User: The target is lipooligosaccharide biosynthesis protein lex-1 from Morganellaceae.

Target sequence: MIVFIINLKESSERRMKMQAQLDKTKLKYEFINAVNGKNLSDTELKKATHDYPNCMLTKGEIGCALSHLSIYKKMANENIEQALVLEDDAILPHNIEDIISQIKFFDKIRKPNIFLLSKIDSYIKNQNLNDNIFKVYQAIGSHAYVINVKAAKNIIKIQSPIKYESDMWRYFRYFNCANIYGHIPTLVISDDESKLNSSLEEGRAPLLKARERYRSNLKKMFKNYQYYRIRDMLLKKFYFTIKENIE

Starting minibinder: MAFSDDDFDLDEMERRLDELEEDLRRSGRSFFDDDDDDQADRLRRNLRDAGFSEEEIAMMIAAWLLFKDQ

Backbone model:
Amino acid sequence: MIVFIINLKESSERRMKMQAQLDKTKLKYEFINAVNGKNLSDTELKKATHDYPNCMLTKGEIGCALSHLSIYKKMANENIEQALVLEDDAILPHNIEDIISQIKFFDKIRKPNIFLLSKIDSYIKNQNLNDNIFKVYQAIGSHAYVINVKAAKNIIKIQSPIKYESDMWRYFRYFNCANIYGHIPTLVISDDESKLNSSLEEGRAPLLKARERYRSNLKKMFKNYQYYRIRDMLLKKFYFTIKENIE
Amino acid sequence: MAFSDDDFDLDEMERRLDELEEDLRRSGRSFFDDDDDDQADRLRRNLRDAGFSEEEIAMMIAAWLLFKDQ
């Protein structure tokens, strides 16, 4: 399984920290130059992104989504069946190779699958692959996950042009892009220094509500919306219980 | 599987599903048991008893069967 690491070309310190972690493993890895959304012109942003600037995505979010999308396109074009995707702030556990081997055992390549190594928020009861691998209902964070090419191809269809952040796992599940699994307890954490300045998140709360409303309304424009909505109703009401992850 | 958006009021369908869930809970019945081998037929009966149309039932069963097979 190849490892792709999203890294801004100018972020040499973060690249060296990631190299130091991966060089302790036998994993093959390749750095992918991240798209810096702040360097895109308005013309480029409008071409790459659905309904820009009204879509309520930031330039950074668009750049991140384009970076992940470039990996999916690479996987499709080069017939890369499966990859571990990392952002350059991921902190790998010492047993990452054992974790990857376990995921390879469960990943049926004929089905679109994603395995989140980051924290999950909620999961679907009675859909576990084992005692630790759960079927995700909701999660955020795209700093560490395994994806197969079938899931990558499905996300390319939705994200060409970009409609959602790279980590909108709830909607990628909702549109049946992949079976999304996650691990409890969390396996890979992020060394994201921007979270140390969390005072900026208080000013973003009204924007989050408006974005949620926009994203919900955007679902109605998709082919088969009626089917996806009925499926999600049944998932929530009659067949499966959604459980909060209380790690 | 393709369904027309003009065929169903999804908001009303969700409201009626909420009412059915509440009625089952108040009667001490569960909608499903994980060990129920005939869950699709039990779903059909509960929906029919609650007054859902056959077209609505067929849509819900189709969505449920595809989800269960994932």
């Amino acid at each position: 399984m190849i490892v792709f690491i999203i890294n801004l070309k100018e972020s040499s310190e973060r690249r060296m920290k990631m190299q130091a972690q991966l060089d302790k493993t036998k994993l093959k890895y390749e750095f992918i130059n991240a798209v810096n959304g702040k360097n895109l012109s308005d013309t480029e942003l409008k071409k790459a992104t659905h309904d820009y600037p009204n879509c309520m995505l930031t330039k950074g979010e668009i750049g991140c989504a384009l970076s992940h999308l470039s990996i999916y396109k690479k996987m499709a074009n080069e017939n890369i069946e499966q990859a571990l995707v990392l952002e350059d702030d991921a902190i790998l556990p010492h047993n990452i190779e054992d974790i990857i081997s376990q995921i390879k055992f469960f990943d049926k390549i004929r089905k679109p699958n994603i395995f989140l190594l980051s924290k999950i928020d909620s999961y679907i009861k009675n859909q576990n692959l084992n005692d630790n691998i759960f079927k995700v209902y909701q999660a955020i964070g795209s700093h560490a996950y395994v994806i197969n090419v079938k899931a990558a191809k499905n996300i390319i269809k939705i994200q060409s042009p970009i409609k959602y952040e790279s980590d909108m796992w709830r909607y990628f599940r909702y549109f049946n892009c992949a079976n999304i699994y996650g691990h409890i307890p969390t396996l890979v954490i992020s060394d994201d220094e921007s979270k140390l300045n969390s005072s900026l998140e208080e000013g973003r709360a009204p924007l989050l509500k408006a974005r949620e409303r926009y994203r919900s309304n955007l679902k109605k424009m998709f082919k088969n919306y009626q089917y996806y909505r009925i499926r999600d109703m049944l998932l929530k009401k009659f067949y499966f219980t959604i459980k909060e992850n209380i790690e | 599987m393709a369904f027309s958006d003009d065929d169903f009021d999804l908001d009303e369908m969700e409201r009626r599903l909420d009412e059915l869930e509440e009625d089952l809970r108040r009667s001490g019945r569960s909608f499903f048991d994980d060990d129920d081998d005939d869950q699709a037929d039990r779903l059909r009966r509960n929906l029919r008893d609650a007054g859902f149309s056959e077209e609505e039932i067929a849509m819900m069963i189709a969505a449920w069967l595809l989800f269960k097979d994932q």

Advisor: All structures and changes in binding here come from prediction, not measurement.

User: What does M60L/Q70L do to the binder?

Advisor: M60, in the binder's third helix, rests against target I230, and the terminal Q70 hydrogen-bonds to target N176. The modelled interaction gets much weaker, with no reliable pose. Leucine cannot make that side-chain hydrogen bond and may fit I230 differently, so either change could be responsible.

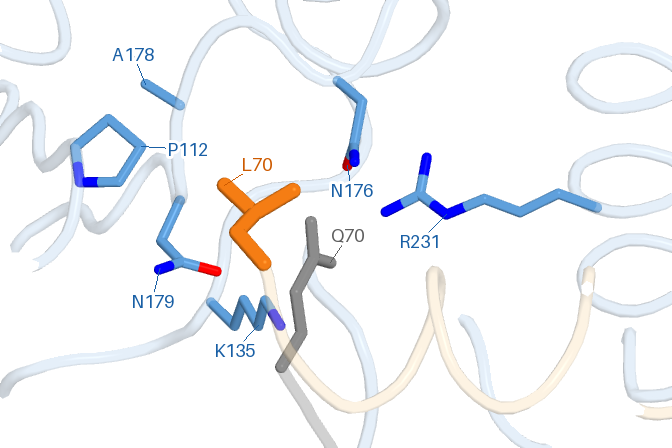
Q70L near target N176, N179 and R231, with the old side chain gray, the new one orange and target residues blue. These views use one predicted model apiece and draw its polar contacts as dashes; the text follows the consensus of the predictions, so the two can differ.

User: And F3M/F32I?

Advisor: Both are loop residues, F3 lying against target Y227 and F32 against target F238 and Y239. Predicted binding weakens, and the binder's placement becomes uncertain. These aromatic target residues may prefer aromatic partners.

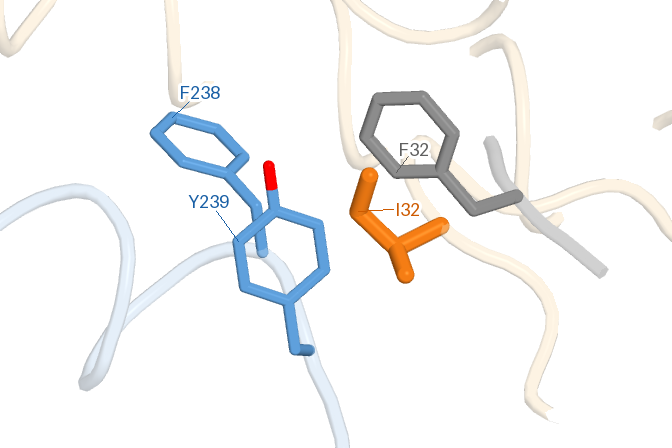
F32I beside target F238 and Y239.

User: What about F32W/L66F?

Advisor: F32 touches that same aromatic pair, while L66, in the third helix, has no consistent target contact. The modelled interaction stays about the same. W32 keeps both neighbours and F66 finds none, suggesting that a larger ring fits at 32 without adding much.

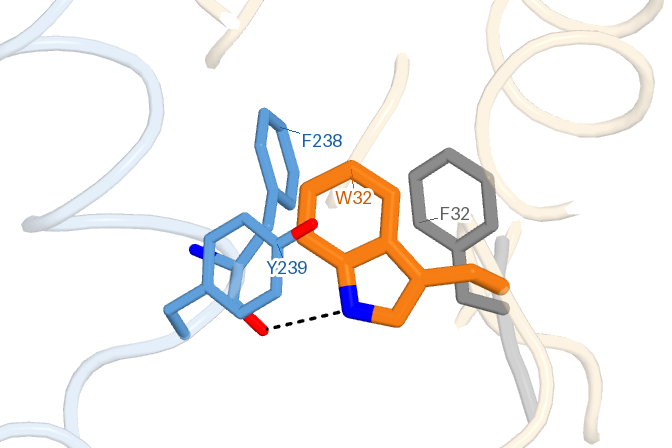
F32W beside target F238 and Y239.

User: How does F8Y fare?

Advisor: F8, in the opening loop, only grazes target Q226. The added hydroxyl weakens the modelled interaction and leaves no dependable pose. So slight a contact does not explain the loss.

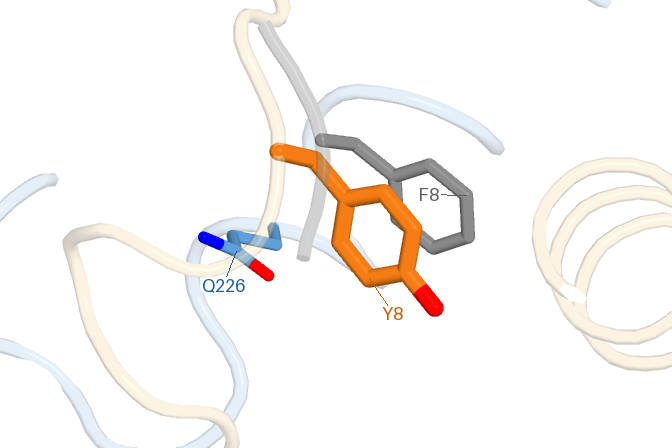
F8Y near target Q226.

User: What happens with L10I/L17M?

Advisor: Both sit in the first helix, L10 against target Y225, Q226, R229 and I230, and L17 against target M233 and F238. The modelled interaction is far weaker, and the binder cannot be placed with confidence. Both replacements are hydrophobic, so shape probably matters at one or both sites.

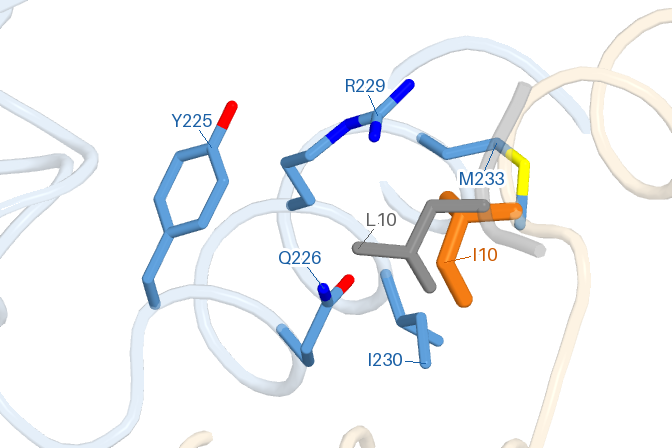
L10I among target Y225, Q226, R229, I230 and M233.

User: And D7N/Q70Y?

Advisor: D7, in the opening loop, brushes target Q226, and Q70 has its hydrogen bond to target N176. Predicted binding hardly moves. N7 makes no lasting contact, while Y70 keeps the hydrogen bond and leans on target N176, A178 and N179. The extra contact apparently brings no net benefit.

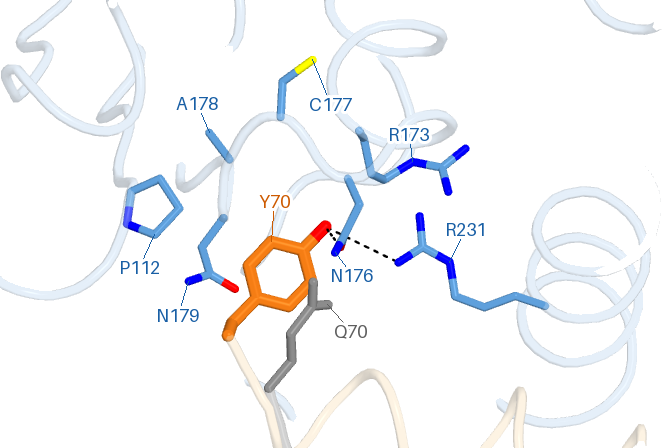
Q70Y near target N176, A178 and N179.

User: What does D5E/E14N do?

Advisor: Loop residue D5 skims target Q226. E14, in the first helix, forms a salt bridge with target R229 and touches M233. The modelled interaction weakens sharply, and no trustworthy pose emerges. Losing the charge at 14 is the likelier cause, though it is not isolated.

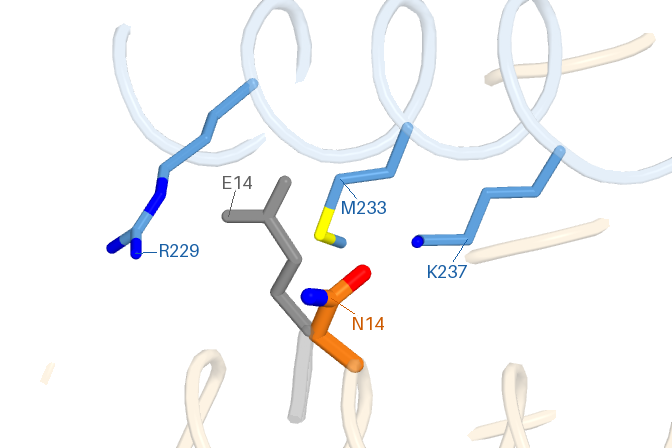
E14N near target R229, M233 and K237.

User: What about A63V?

Advisor: A63, in the third helix, faces target Y227, I230 and R231. The modelled interaction gets stronger. Valine keeps those neighbours and reaches target L234, probably filling hydrophobic space that alanine leaves empty, although binder M59 loses touch with target Q226 and Y227. This mutant becomes the parent sequence.

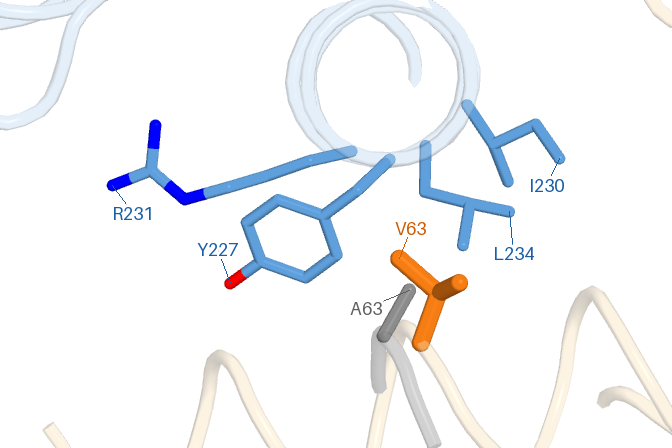
A63V among target Y227, I230, R231 and L234.

User: How does D11Q/Q70Y compare with that parent?

Advisor: D11, in the first helix, pairs with the charge of target R229. Q70 now only brushes target K111, K135, N176, Y227 and R231. The modelled interaction is much weaker, without a convincing pose. Since Q70Y was tolerated earlier, the lost salt bridge at 11 is the main suspect.

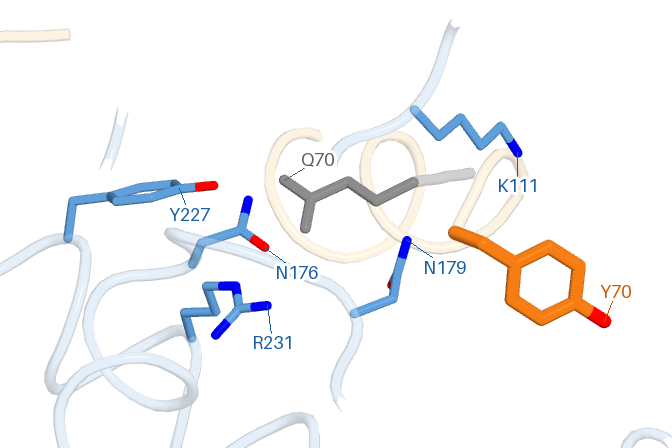
Q70Y near target K111, N176, Y227 and R231.

User: And S4D/F67L?

Advisor: Loop residue S4 has no regular contact in this parent, and F67, in the third helix, lies against target R231 and L235. Together the changes strengthen the modelled interaction. D4 grazes target Q226, L67 adds target L234 and Y239 to its neighbours, and binder Q70 gains a hydrogen bond to target R231. Leucine may nestle better here, though its share of the gain is unknown. Both changes join the parent sequence.

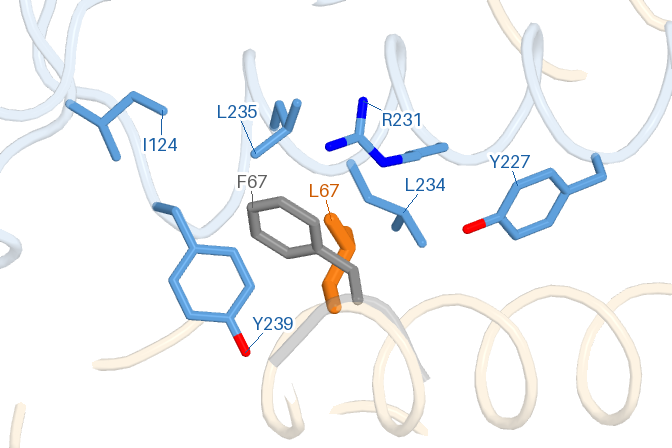
F67L among target R231, L234, L235 and Y239.

User: What happens with F3L/E14L?

Advisor: F3 rests on target Y227, while E14 now forms salt bridges with target R229 and K236 and touches M233. Predicted binding falls steeply, leaving the pose unresolved. Removing the charge at 14 again looks costly, but losing the ring at 3 may contribute.

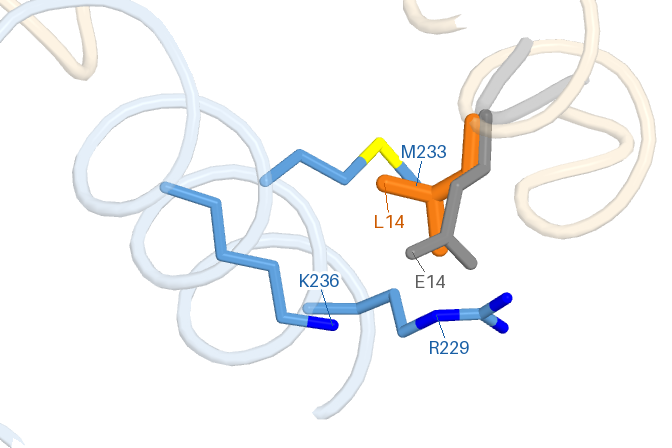
E14L, laid onto the parent's pose, near target R229, M233 and K236.

User: What about L10M/F32L?

Advisor: L10 contacts target Y225, Q226, R229, I230 and M233, and F32 contacts target F238. The modelled interaction gets weaker. Both replacements keep those neighbours, while binder L17 loses target M233 and binder M59 regains target Q226. These shifts offer no clear explanation, though a looser fit is possible.

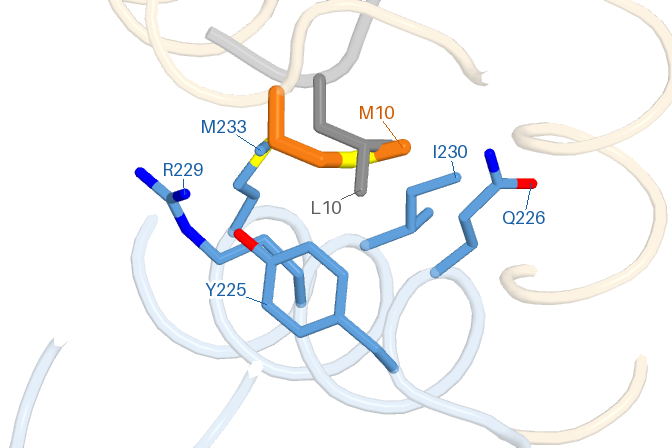
L10M among target Y225, Q226, R229, I230 and M233.

User: How does E14D/Q70E fare?

Advisor: E14 bridges to target R229 and K236 beside M233, and Q70 hydrogen-bonds to target R231. The modelled interaction is essentially unchanged. D14 keeps R229 and M233 but swaps K236 for target K237, which binder E21 releases. E70 forms a salt bridge with R231, a hydrogen bond to target N176 and backbone hydrogen bonds with target K111 and N179. Gains and losses may cancel, and the parent sequence stays.

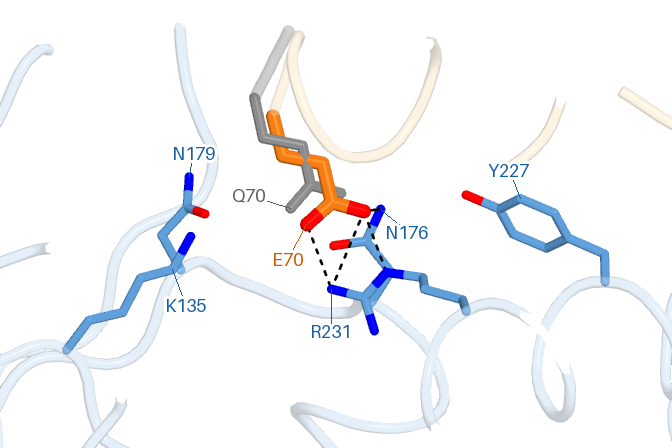
Q70E near target N176, N179 and R231.

User: And W64F/Q70E?

Advisor: W64, in the third helix, lies against target F238 and Y239, and Q70 again hydrogen-bonds to target R231. This pair makes the modelled interaction stronger. F64 only skims target L234, E70 makes the same polar contacts as in the previous mutant, and binder E21 stops resting against target K237. Glutamate plausibly suits the basic surroundings, and a smaller ring may ease crowding, but neither change is tested alone. Both enter the parent sequence.

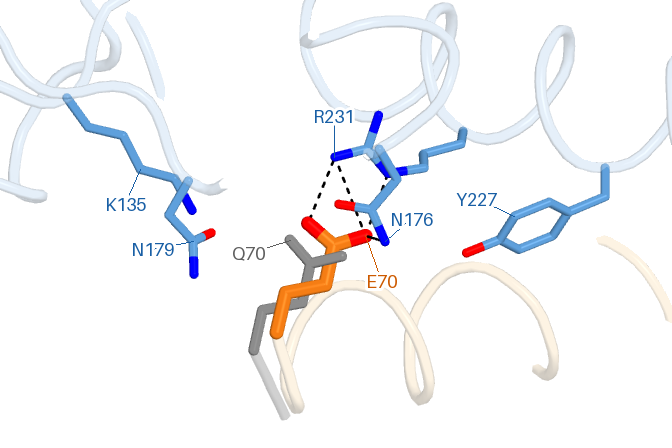
Q70E near target K135, N176, N179 and R231.

User: What does D34R do?

Advisor: D34, in a loop, lightly touches target N126. Predicted binding holds about level. R34 has no stable contact, so charge here probably matters little. Elsewhere, binder E21 regains target K237, binder F31 and L43 lose target F238, and binder L67 loses target Y239.

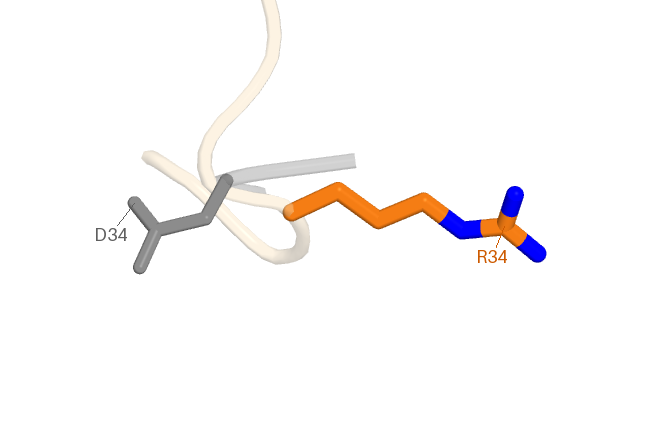
D34R, with the old binder laid onto the new pose and no target residue close enough to draw.

User: What about L17Q/L66A?

Advisor: L17 lies against target M233, K237 and F238, and L66 now rests on target Y227. The result is a weaker modelled interaction. Q17 keeps its neighbours and hydrogen-bonds to the backbone of M233, while A66 scarcely reaches Y227. Binder L10 loses M233, though binder D5 and L67 gain contacts with target Q226 and F240, respectively. Reduced hydrophobic contact at 17 or 66 probably outweighs the additions.

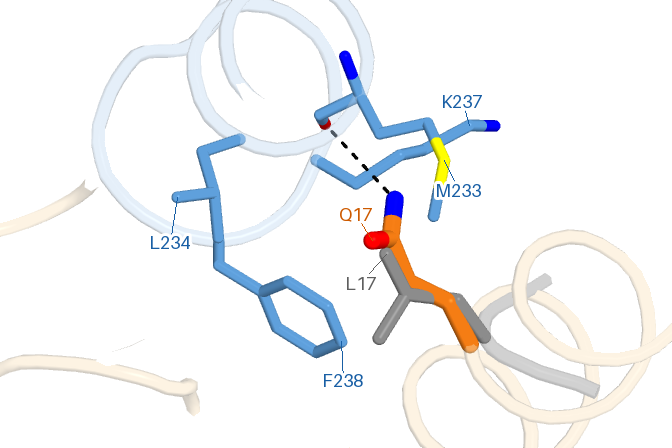
L17Q beside target M233, K237 and F238.

User: And L10R/E70Q?

Advisor: L10 sits among target Y225, Q226, R229, I230 and M233, while E70 links to target K111, N176, N179 and R231. The modelled interaction becomes far weaker, with no credible pose. Arginine puts a positive charge near R229 and glutamine gives up the salt bridge to R231, so both could hurt.

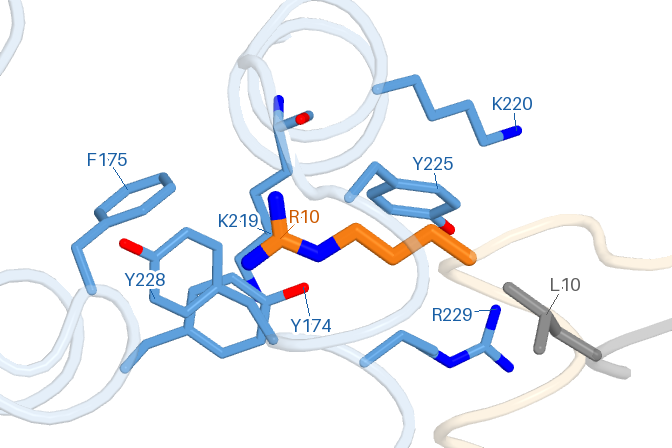
L10R, laid onto the parent's pose, near target Y225, Y228 and R229.

User: What happens with A62F?

Advisor: A62, in the third helix, makes no sustained target contact. The modelled interaction remains much the same. F62 finds no partner either, probably because it points away from the interface, although binder E21 regains contact with target K237.

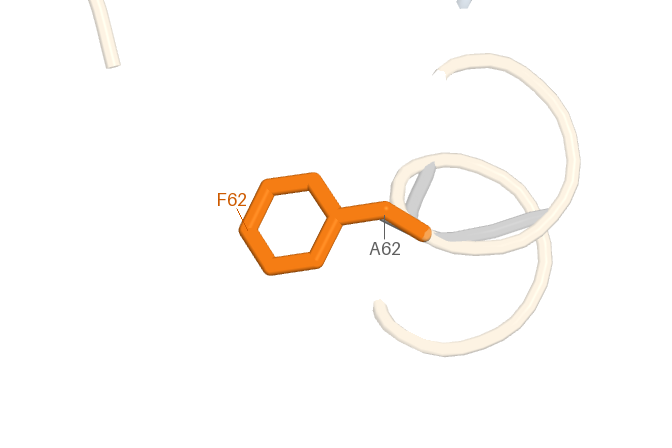
A62F, with no target residue close enough to draw.

User: Which design is best overall, and what does this target want?

Advisor: The best carries S4D/A63V/W64F/F67L/Q70E. Its modelled interaction is far stronger than the starting design's, and its interface is confidently predicted.

Final sequence: MAFDDDDFDLDEMERRLDELEEDLRRSGRSFFDDDDDDQADRLRRNLRDAGFSEEEIAMMIAVFLLLKDE

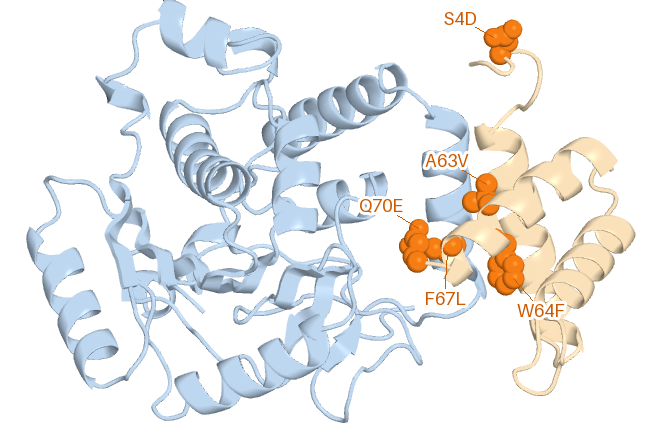
The final complex, with the target pale blue, the binder pale orange and side chains that differ from the start as orange spheres.

The predictions favor well-fitted hydrophobic side chains along the target helix from Y225 to F238. In the binder, that means leucine at 10 and 17, an aromatic ring at 32 against target F238, and valine at 63 against target I230 and L234, the only gain traced to a single change. Leucine at 67 and phenylalanine at 64 are favored alongside their partner changes.

They also favor acids facing the target's basic residues: binder D11 and an acid at 14 for R229, and probably E70 for R231. Binder D18 and E21 pair with target K237 but are untested. Positions 34 and 62 appear tolerant.

The changes to avoid, mostly inferred from paired mutants, are neutralizing 11 or 14, replacing L10 or L17, removing the ring at 3 or 32, and putting tyrosine at 8.